Design review of a nanobody against a Nonomuraea alpha/beta hydrolase

The nanobody covers a patch of loops and helices on an alpha/beta hydrolase from Nonomuraea. A phenylalanine, a proline and an isoleucine give this surface a nonpolar region, accompanied by polar side chains and charges of both signs. All structures and outcomes here come from computational prediction rather than measurement, and real binding may differ.

Target sequence: MSGCFTEDDGKIFKHSGDLPGVITGDGPVGVVISYERRGSVCAWRPLSDRLVAAGYRVLLYVRGSSQFPEDATVAMGKRLAKEKGVKRLFLVGGSIGATTAVPAALRLEGKVAGVVALSGQISEENAARLTVPLLQIGSENDGYGGAADLARAHDAATKAADNQTMVIPGESLHASALFSSPHGEDVLDRVVAFMERHKG

Starting nanobody: QVQLVETGGGLVQAGGSLRLSCAASGNISAIEIMGWFRQAPGKQRELVAAITSKGIINYADSVKGRFTISRDNTKGSVYLQMNSLKPEDTAVYYCAAYAPLGEGGDMLYWGRGTQVTVSS

Predicted structure:
């Protein structure tokens, strides 16, 4: 945790009382990253650094136990959308952060360019309502957000403008653990390519 | 897993009151947050009120001072007392529960919803 993000990396802020967050980069396309259970802002640095280098403005935040994850994502989306020059958002998340990114996107109507869901268990009902691009990534053998969950949400997401899945074969790695796997660079490349295609 | 069942919805005149109840059953020991969301026709779903197992409460600005959430951790129940009801409160109200320490990952549960209709 120490040395993960500092004031040299970006704009530190407080939310929900004393919980820290950081906005890094200065581009016109925002990204809200919502990590997994017992995850961290630091674990998502492999993706956030690549996105900043690619010209995105990335919001990462510590999520407390006093707020529903979906509401936290919506609140952070609204915060980032108010930053000067931010025109559109991607919502990116792992595990519960991925699962809740889709209903959060529905509530941030008009502001969201796409959703990237790592190891998410997106409900058929929410998937069916989504109209923006969706990328799901997960490990074949993961019990939460694995191949079966991805396929079910994919089949339901009939209105998504671009509906992609990437299943990591033979693995059960979860959320940000995908970044350090043997397929980590492929995962990072796929996320960035998807976002570049839809950034508007 | 966890099932949530809402009761207490119905039709009420503006200025009136209703009390919603939500009972959780199943593996309820890991539930940290319970609360209420609502969705009016043509509107997006919004948080109404939430309460943690330790009694930390959050309300939407639109309901502060009129609605009171409470919780019985032993029964796994959450309640919403709605006073001074307005036509704008008309919506389907959903109970929700969040279990951050679930064995297969974080678990978010939803009830089927109960209709609240406020007439003038």
């Amino acid at each position: 945790m120490s040395g993960c993000f500092t004031e040299d990396d970006g704009k530190i802020f407080k939310h929900s009382g004393d919980l820290p967050g950081v906005i890094t980069g200065d581009g016109p396309v925002g990204v809200v990253i919502s990590y997994e259970r017992r995850g961290s802002v630091c674990a998502w640095r492999p993706l956030s650094d690549r996105l900043v280098a690619a010209g995105y403005r990335v919001l990462l935040y510590v999520r407390g136990s006093s707020q529903f994850p979906e509401d936290a994502t919506v609140a952070m989306g609204k915060r980032l959308a108010k930053e000067k020059g931010v025109k559109r958002l991607f919502l990116v998340g792992g595990s519960i952060g991925a699962t809740t990114a889709v209903p959060a996107a529905l509530r941030l109507e008009g502001k969201v360019a796409g959703v990237v869901a790592l190891s998410g268990q997106i409900s058929e009902e929410n998937a069916a309502r989504l109209t923006v691009p969706l990328l799901q990534i997960g490990s074949e053998n993961d019990g939460y957000g694995g191949a079966a969950d991805l396929a079910r949400a994919h089949d339901a997401a009939t209105k998504a403008a671009d509906n992609q899945t990437m299943v990591i074969p033979g693995e059960s790695l979860h959320a940000s653990a995908l970044f350090s796997s043997p397929h980590g660079e492929d995962v990072l490349d796929r996320v960035v390519a998807f976002m570049e295609r839809h950034k508007g | 897993q966890v099932q949530l069942v809402e009761t207490g919805g119905g039709l009420v005149q503006a200025g009136g009151s209703l009390r919603l109840s939500c009972a959780a059953s199943g593996n309820i020991s890991a539930i940290e947050i319970m609360g209420w969301f609502r969705q009016a026709p043509g509107k997006q779903r919004e948080l109404v009120a939430a309460i943690t197992s330790k009694g930390i409460i959050n309300y939407a600005d639109s309901v502060k001072g009129r609605f009171t959430i409470s919780r019985d951790n032993t029964k796994g129940s959450v309640y919403l007392q709605m006073n001074s009801l307005k036509p704008e409160d008309t919506a389907v109200y959903y109970c929700a529960a969040y279990a951050p320490l679930g064995e297969g990952g974080d678990m978010l549960y939803w009830g089927r919803g109960t209709q609240v209709t406020v007439s003038s």

Residues are numbered sequentially along each chain, without an antibody numbering scheme. At the start, target Phe68 is surrounded by the binder's Ile33 in CDR1, Phe37 in the framework, Ala50 in CDR2, and Ala96, Tyr98 and Leu108 in CDR3. Salt bridges join binder Arg45 to target Glu70 and binder Asp106 to target Arg37. Each step edits the parent, meaning the best binder so far.

Step 1. Glutamine in place of Leu108 in CDR3 is favored by the calculation and carried forward. Both side chains rest against target Phe68, so that contact tolerates a polar amide. Elsewhere, binder Glu32 gains a salt bridge to target Arg37, while binder Leu47 leaves target Asp71. The benefit may therefore owe something to a wider shift of the interface.

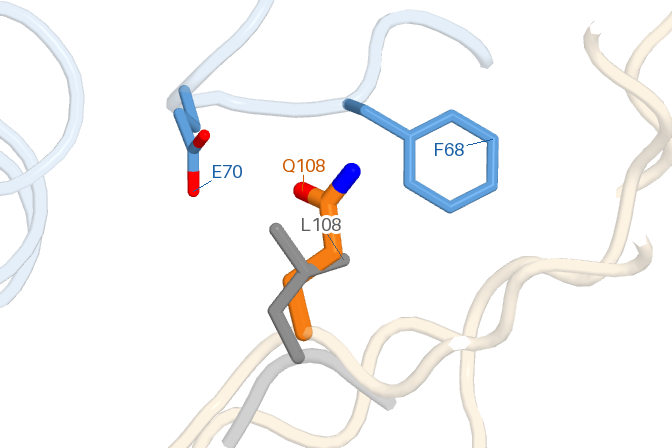
Glutamine in place of Leu108 near target Phe68 and Glu70, with the old binder laid onto the new pose, the old side chain gray, the new one orange and target residues blue. These views use one predicted model apiece and draw its polar contacts as dashes; the discussion ignores those that don't recur across predictions.

Step 2. Phenylalanine in place of Asn58 in CDR2 is strongly disfavored, and the parent stands. The asparagine only grazes target Ser66, yet the variant cannot be placed reliably on the target. A bulky ring may fit poorly at this polar edge, though so slight a contact does not explain the size of the loss.

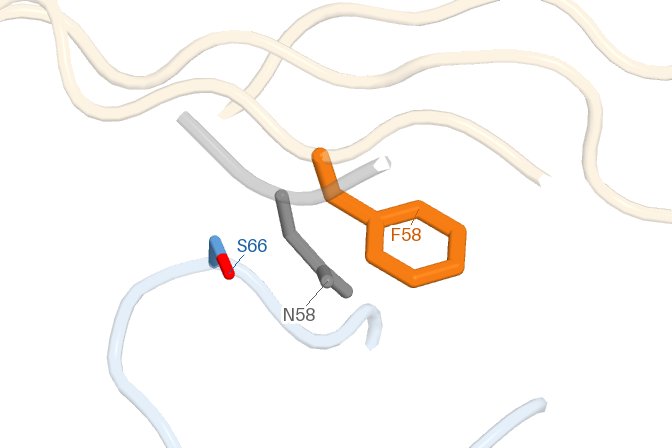
Phenylalanine in place of Asn58, beside target Ser66.

Step 3. With leucine in place of Asp106 in CDR3, the modelled interaction gets much weaker, and the edit is dropped. In the parent, the aspartate forms a hydrogen bond with target Ser123. Leucine's side chain has neither the charge nor the ability to make that bond, which may be why no dependable complex emerges.

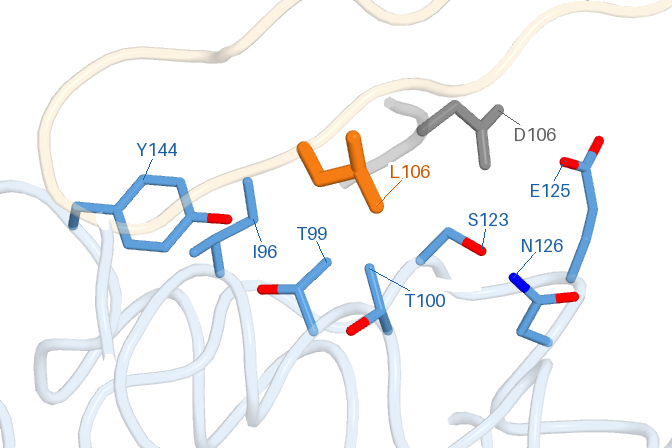
Leucine in place of Asp106, overlaid on the parent's pose near target Ile96, Ser123 and Tyr144.

Step 4. Alanine in place of Tyr98 in CDR3 is far inferior by the score and is discarded. The tyrosine lies against target Phe68, Pro69 and Ile96, whereas the variant has no well-defined binding position. A methyl group probably leaves too much of this nonpolar surface uncovered.

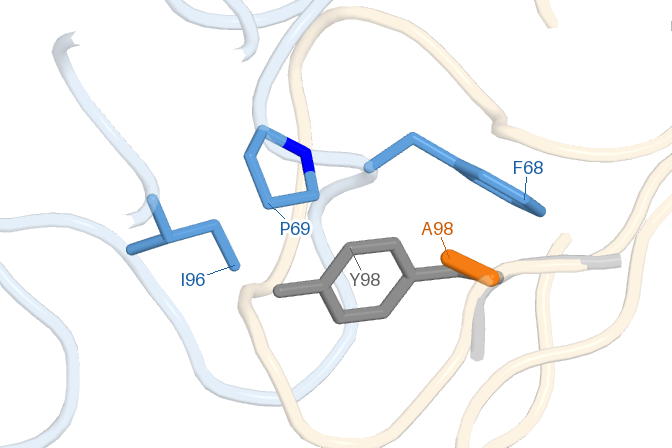
Alanine in place of Tyr98, overlaid on the parent's pose with target Phe68, Pro69 and Ile96.

Step 5. Isoleucine in place of Pro100 in CDR3 leaves the modelled interaction about unchanged, so proline stays. Either residue touches target Arg37. The salt bridge to that arginine passes from binder Glu32 to binder Asp106, and binder Glu103 gains one with target Arg38, but the rearranged charge pairs bring no clear advantage.

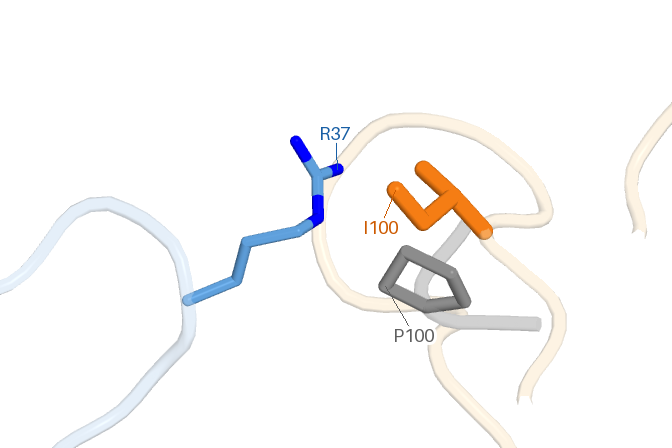
Isoleucine in place of Pro100 beside target Arg37, with the old binder laid onto the new pose.

Step 6. Arginine in place of Tyr98 is heavily disfavored by the calculation, and tyrosine is retained. The ring's contacts with target Phe68, Pro69 and Ile96 give way to an uncertain placement of the binder. Size alone seems insufficient here, since a flexible, charged chain is a poor substitute for an aromatic face against nonpolar neighbors.

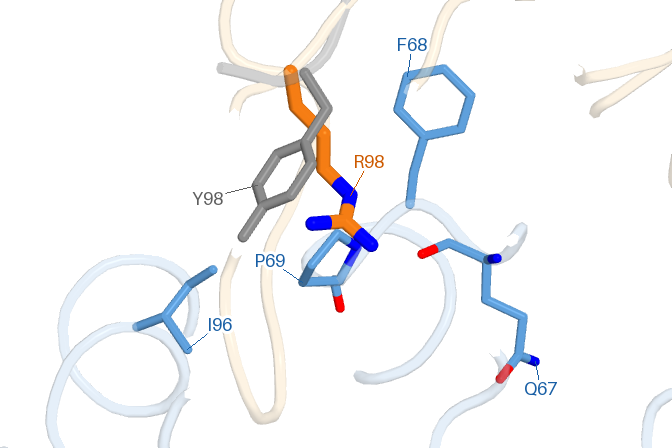
Arginine in place of Tyr98, overlaid on the parent's pose near target Phe68, Pro69 and Ile96.

Step 7. Phenylalanine in place of Met107 in CDR3 makes the modelled interaction much weaker and is not kept. Methionine leans on target Ile96, and the variant yields no trustworthy complex. Both residues are hydrophobic, so the likely difficulty is shape: methionine can bend into spaces that exclude a rigid ring.

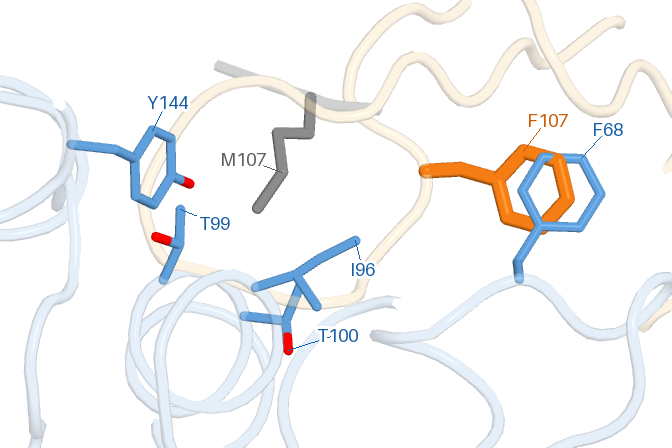
Phenylalanine in place of Met107, overlaid on the parent's pose near target Ile96, Thr99 and Tyr144.

Step 8. Tyrosine in place of Ile33 in CDR1 is far inferior by the score, leaving the parent as it is. Isoleucine fits against target Ser66 and Phe68, while with tyrosine the prediction finds no convincing arrangement. The larger side chain may crowd this target loop.

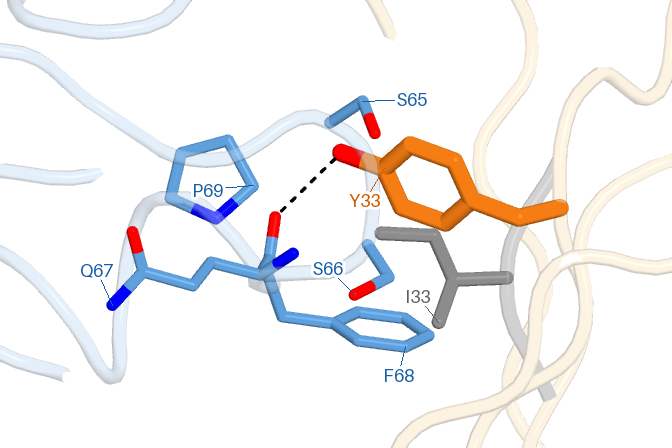
Tyrosine in place of Ile33, alongside target Ser65 through Pro69.

Step 9. Glutamate in place of Gln108 is strongly favored and enters the parent. Where glutamine meets only target Phe68, glutamate also reaches Pro69, Glu70 and Thr100 and forms a hydrogen bond to the backbone of Glu70. A carboxylate is a good acceptor for a backbone amide near the start of a helix, which plausibly outweighs the nearby negative charge of Glu70 itself. Binder Leu47 also regains target Asp71, and binder Glu32 loses its bridge to target Arg37.

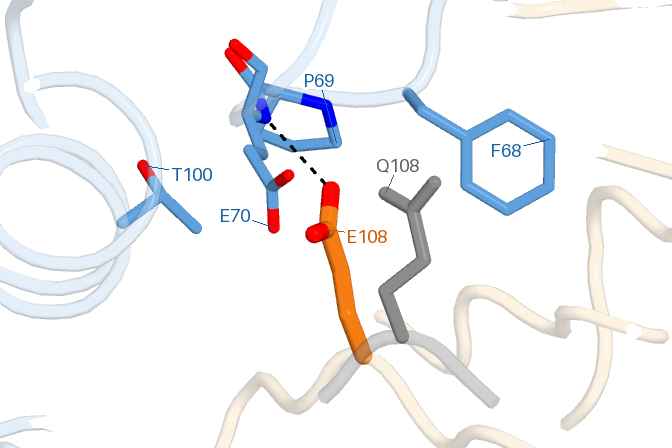
Glutamate in place of Gln108, with target Phe68, Pro69, Glu70 and Thr100.

Step 10. With phenylalanine in place of Gly104 in CDR3, the modelled interaction weakens sharply, and glycine remains. The parent's backbone here forms a hydrogen bond with target Gln121; the variant cannot be positioned with any certainty. The loop may need glycine's flexibility or its small size to approach so closely.

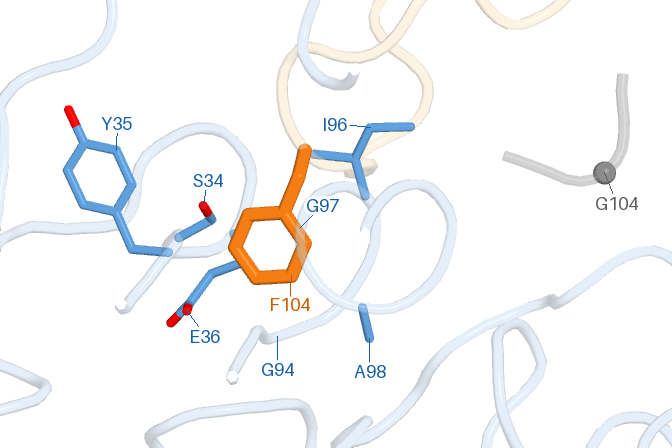
Phenylalanine in place of Gly104, overlaid on the parent's pose near target Tyr35, Glu36 and Ile96.

Step 11. Arginine in place of Pro100 is superior by the score and is adopted. Proline only brushes target Arg37 in this parent, whereas arginine lies against it despite their shared positive charge. Binder Met107 also gains contact with target Thr99 and Gln121. The added packing, perhaps helped by freeing the backbone from proline's ring, appears to offset the repulsion.

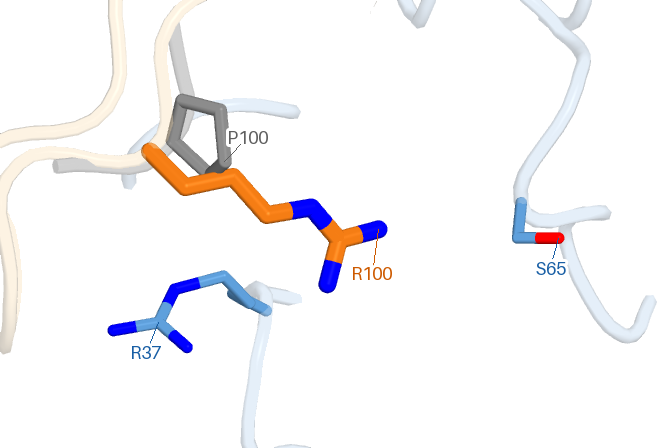
Arginine in place of Pro100, with target Arg37 and Ser65.

Step 12. Leucine in place of Ile33 is disfavored by the calculation and set aside. Both isomers touch target Ser66, Gln67 and Phe68, so the contacts do not explain the difference. Isoleucine's branch close to the backbone may simply fit this spot better.

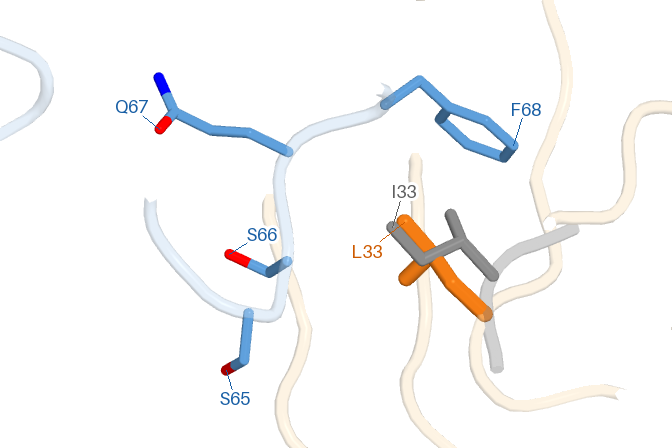
Leucine in place of Ile33, alongside target Ser65 through Phe68.

Step 13. Glutamine in place of Met107 comes out about level with the parent, which keeps methionine. Packing against target Thr99 and Gln121 is exchanged for a hydrogen bond to Gln121. These polar neighbors seem to accept either kind of contact from a flexible chain of similar length.

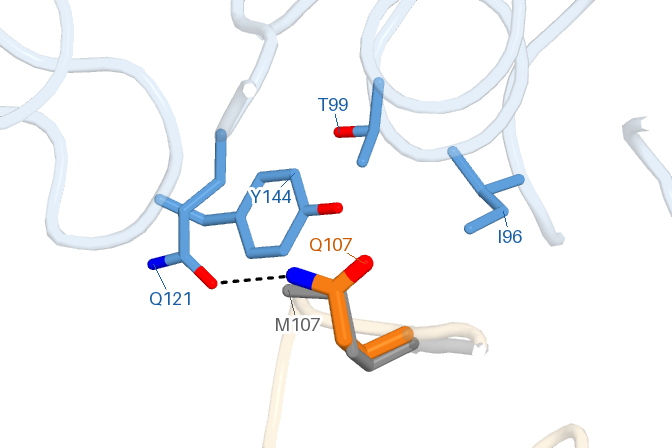
Glutamine in place of Met107, with target Ile96, Thr99, Gln121 and Tyr144.

Step 14. Phenylalanine in place of Tyr98 is far inferior by the score and is not carried forward. The ring still meets target Phe68 and Pro69 but loses Ile96, and binder Met107 comes away from target Thr99 and Gln121. Only a hydroxyl is removed, which suggests that it helps position CDR3, although no hydrogen bond from it to the target is evident.

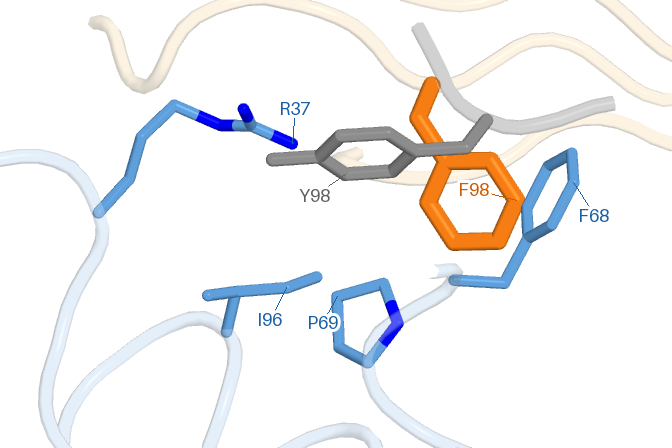
Phenylalanine in place of Tyr98, with target Arg37, Phe68, Pro69 and Ile96.

Step 15. With tyrosine in place of Gly105 in CDR3, the modelled interaction gets stronger, and the edit is kept. Glycine scarcely reaches target Tyr144. The new side chain settles against target Tyr144 and His174 and forms a hydrogen bond with Asp142. Tyrosine probably suits this site because it offers a ring to the aromatic pair and a hydroxyl to the aspartate.

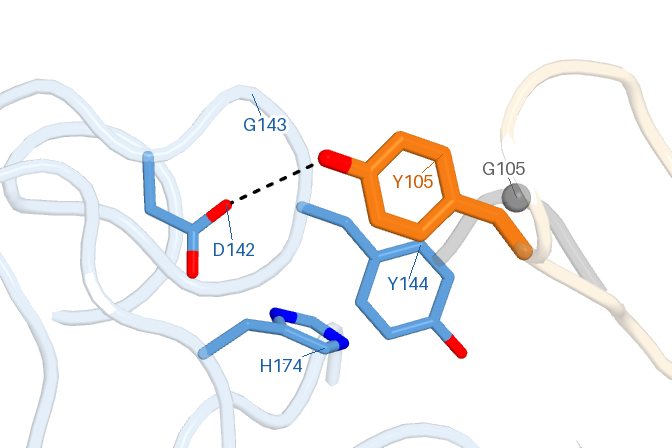
Tyrosine in place of Gly105, with target Asp142, Gly143, Tyr144 and His174.

Step 16. Leucine in place of Glu108, a return to the starting residue, is strongly disfavored, so glutamate stays. Leucine touches target Phe68 and Ile96 but gives up Pro69, Thr100 and the bond to the Glu70 backbone. Binder Asp106 also loses a backbone hydrogen bond with target Tyr144, and binder Met107 parts from target Thr99 and Gln121. Glutamate thus appears to anchor the neighboring stretch of CDR3.

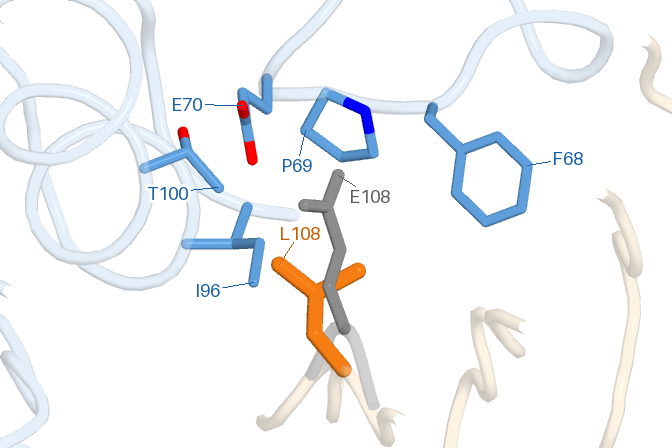
Leucine in place of Glu108, with target Phe68, Pro69, Glu70, Ile96 and Thr100.

Step 17. Isoleucine in place of Tyr98 greatly weakens the modelled interaction and is dropped. The parent's tyrosine covers target Phe68 and Pro69, while the variant has no reliable placement. Hydrophobicity without tyrosine's shape and hydroxyl is apparently not enough.

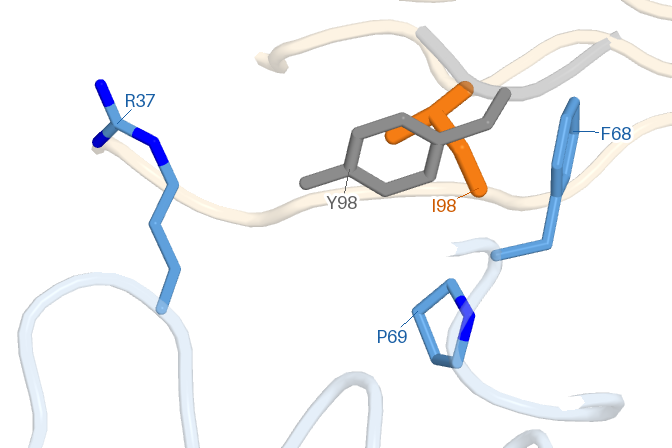
Isoleucine in place of Tyr98, with target Arg37, Phe68 and Pro69.

The best design overall comes from step 15 and is far superior to the start by the score, with a confidently predicted interface. It carries arginine in place of Pro100, tyrosine in place of Gly105 and glutamate in place of Leu108.

Final nanobody: QVQLVETGGGLVQAGGSLRLSCAASGNISAIEIMGWFRQAPGKQRELVAAITSKGIINYADSVKGRFTISRDNTKGSVYLQMNSLKPEDTAVYYCAAYARLGEGYDMEYWGRGTQVTVSS

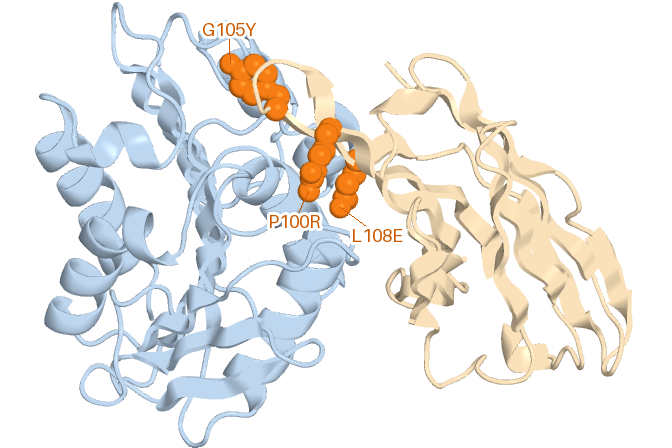
The whole final complex, with the target pale blue, the binder pale orange and the side chains that differ from the start as orange spheres.

Against this target, the predictions favor a binder that encloses target Phe68 and extends CDR3 over the surrounding surface. The clearest preferences on the binder are isoleucine at 33, tyrosine with its hydroxyl at 98, and glutamate at 108 to bond with the backbone of target Glu70. Arginine at 100 against target Arg37 and tyrosine at 105 against target Asp142, Tyr144 and His174 add to the predicted interaction. Binder Gln44 and Arg45 supply polar contacts to target Glu109 and Glu70, though no edit tests them.

The calculations also favor keeping binder Gly104 and Asp106, with a flexible methionine or glutamine at 107. They argue against bulky rings at binder positions 33, 58, 104 and 107, leucine at 106 or 108, and every replacement tried for Tyr98. A nearby like charge need not be avoided when the side chain also gains packing or a backbone hydrogen bond.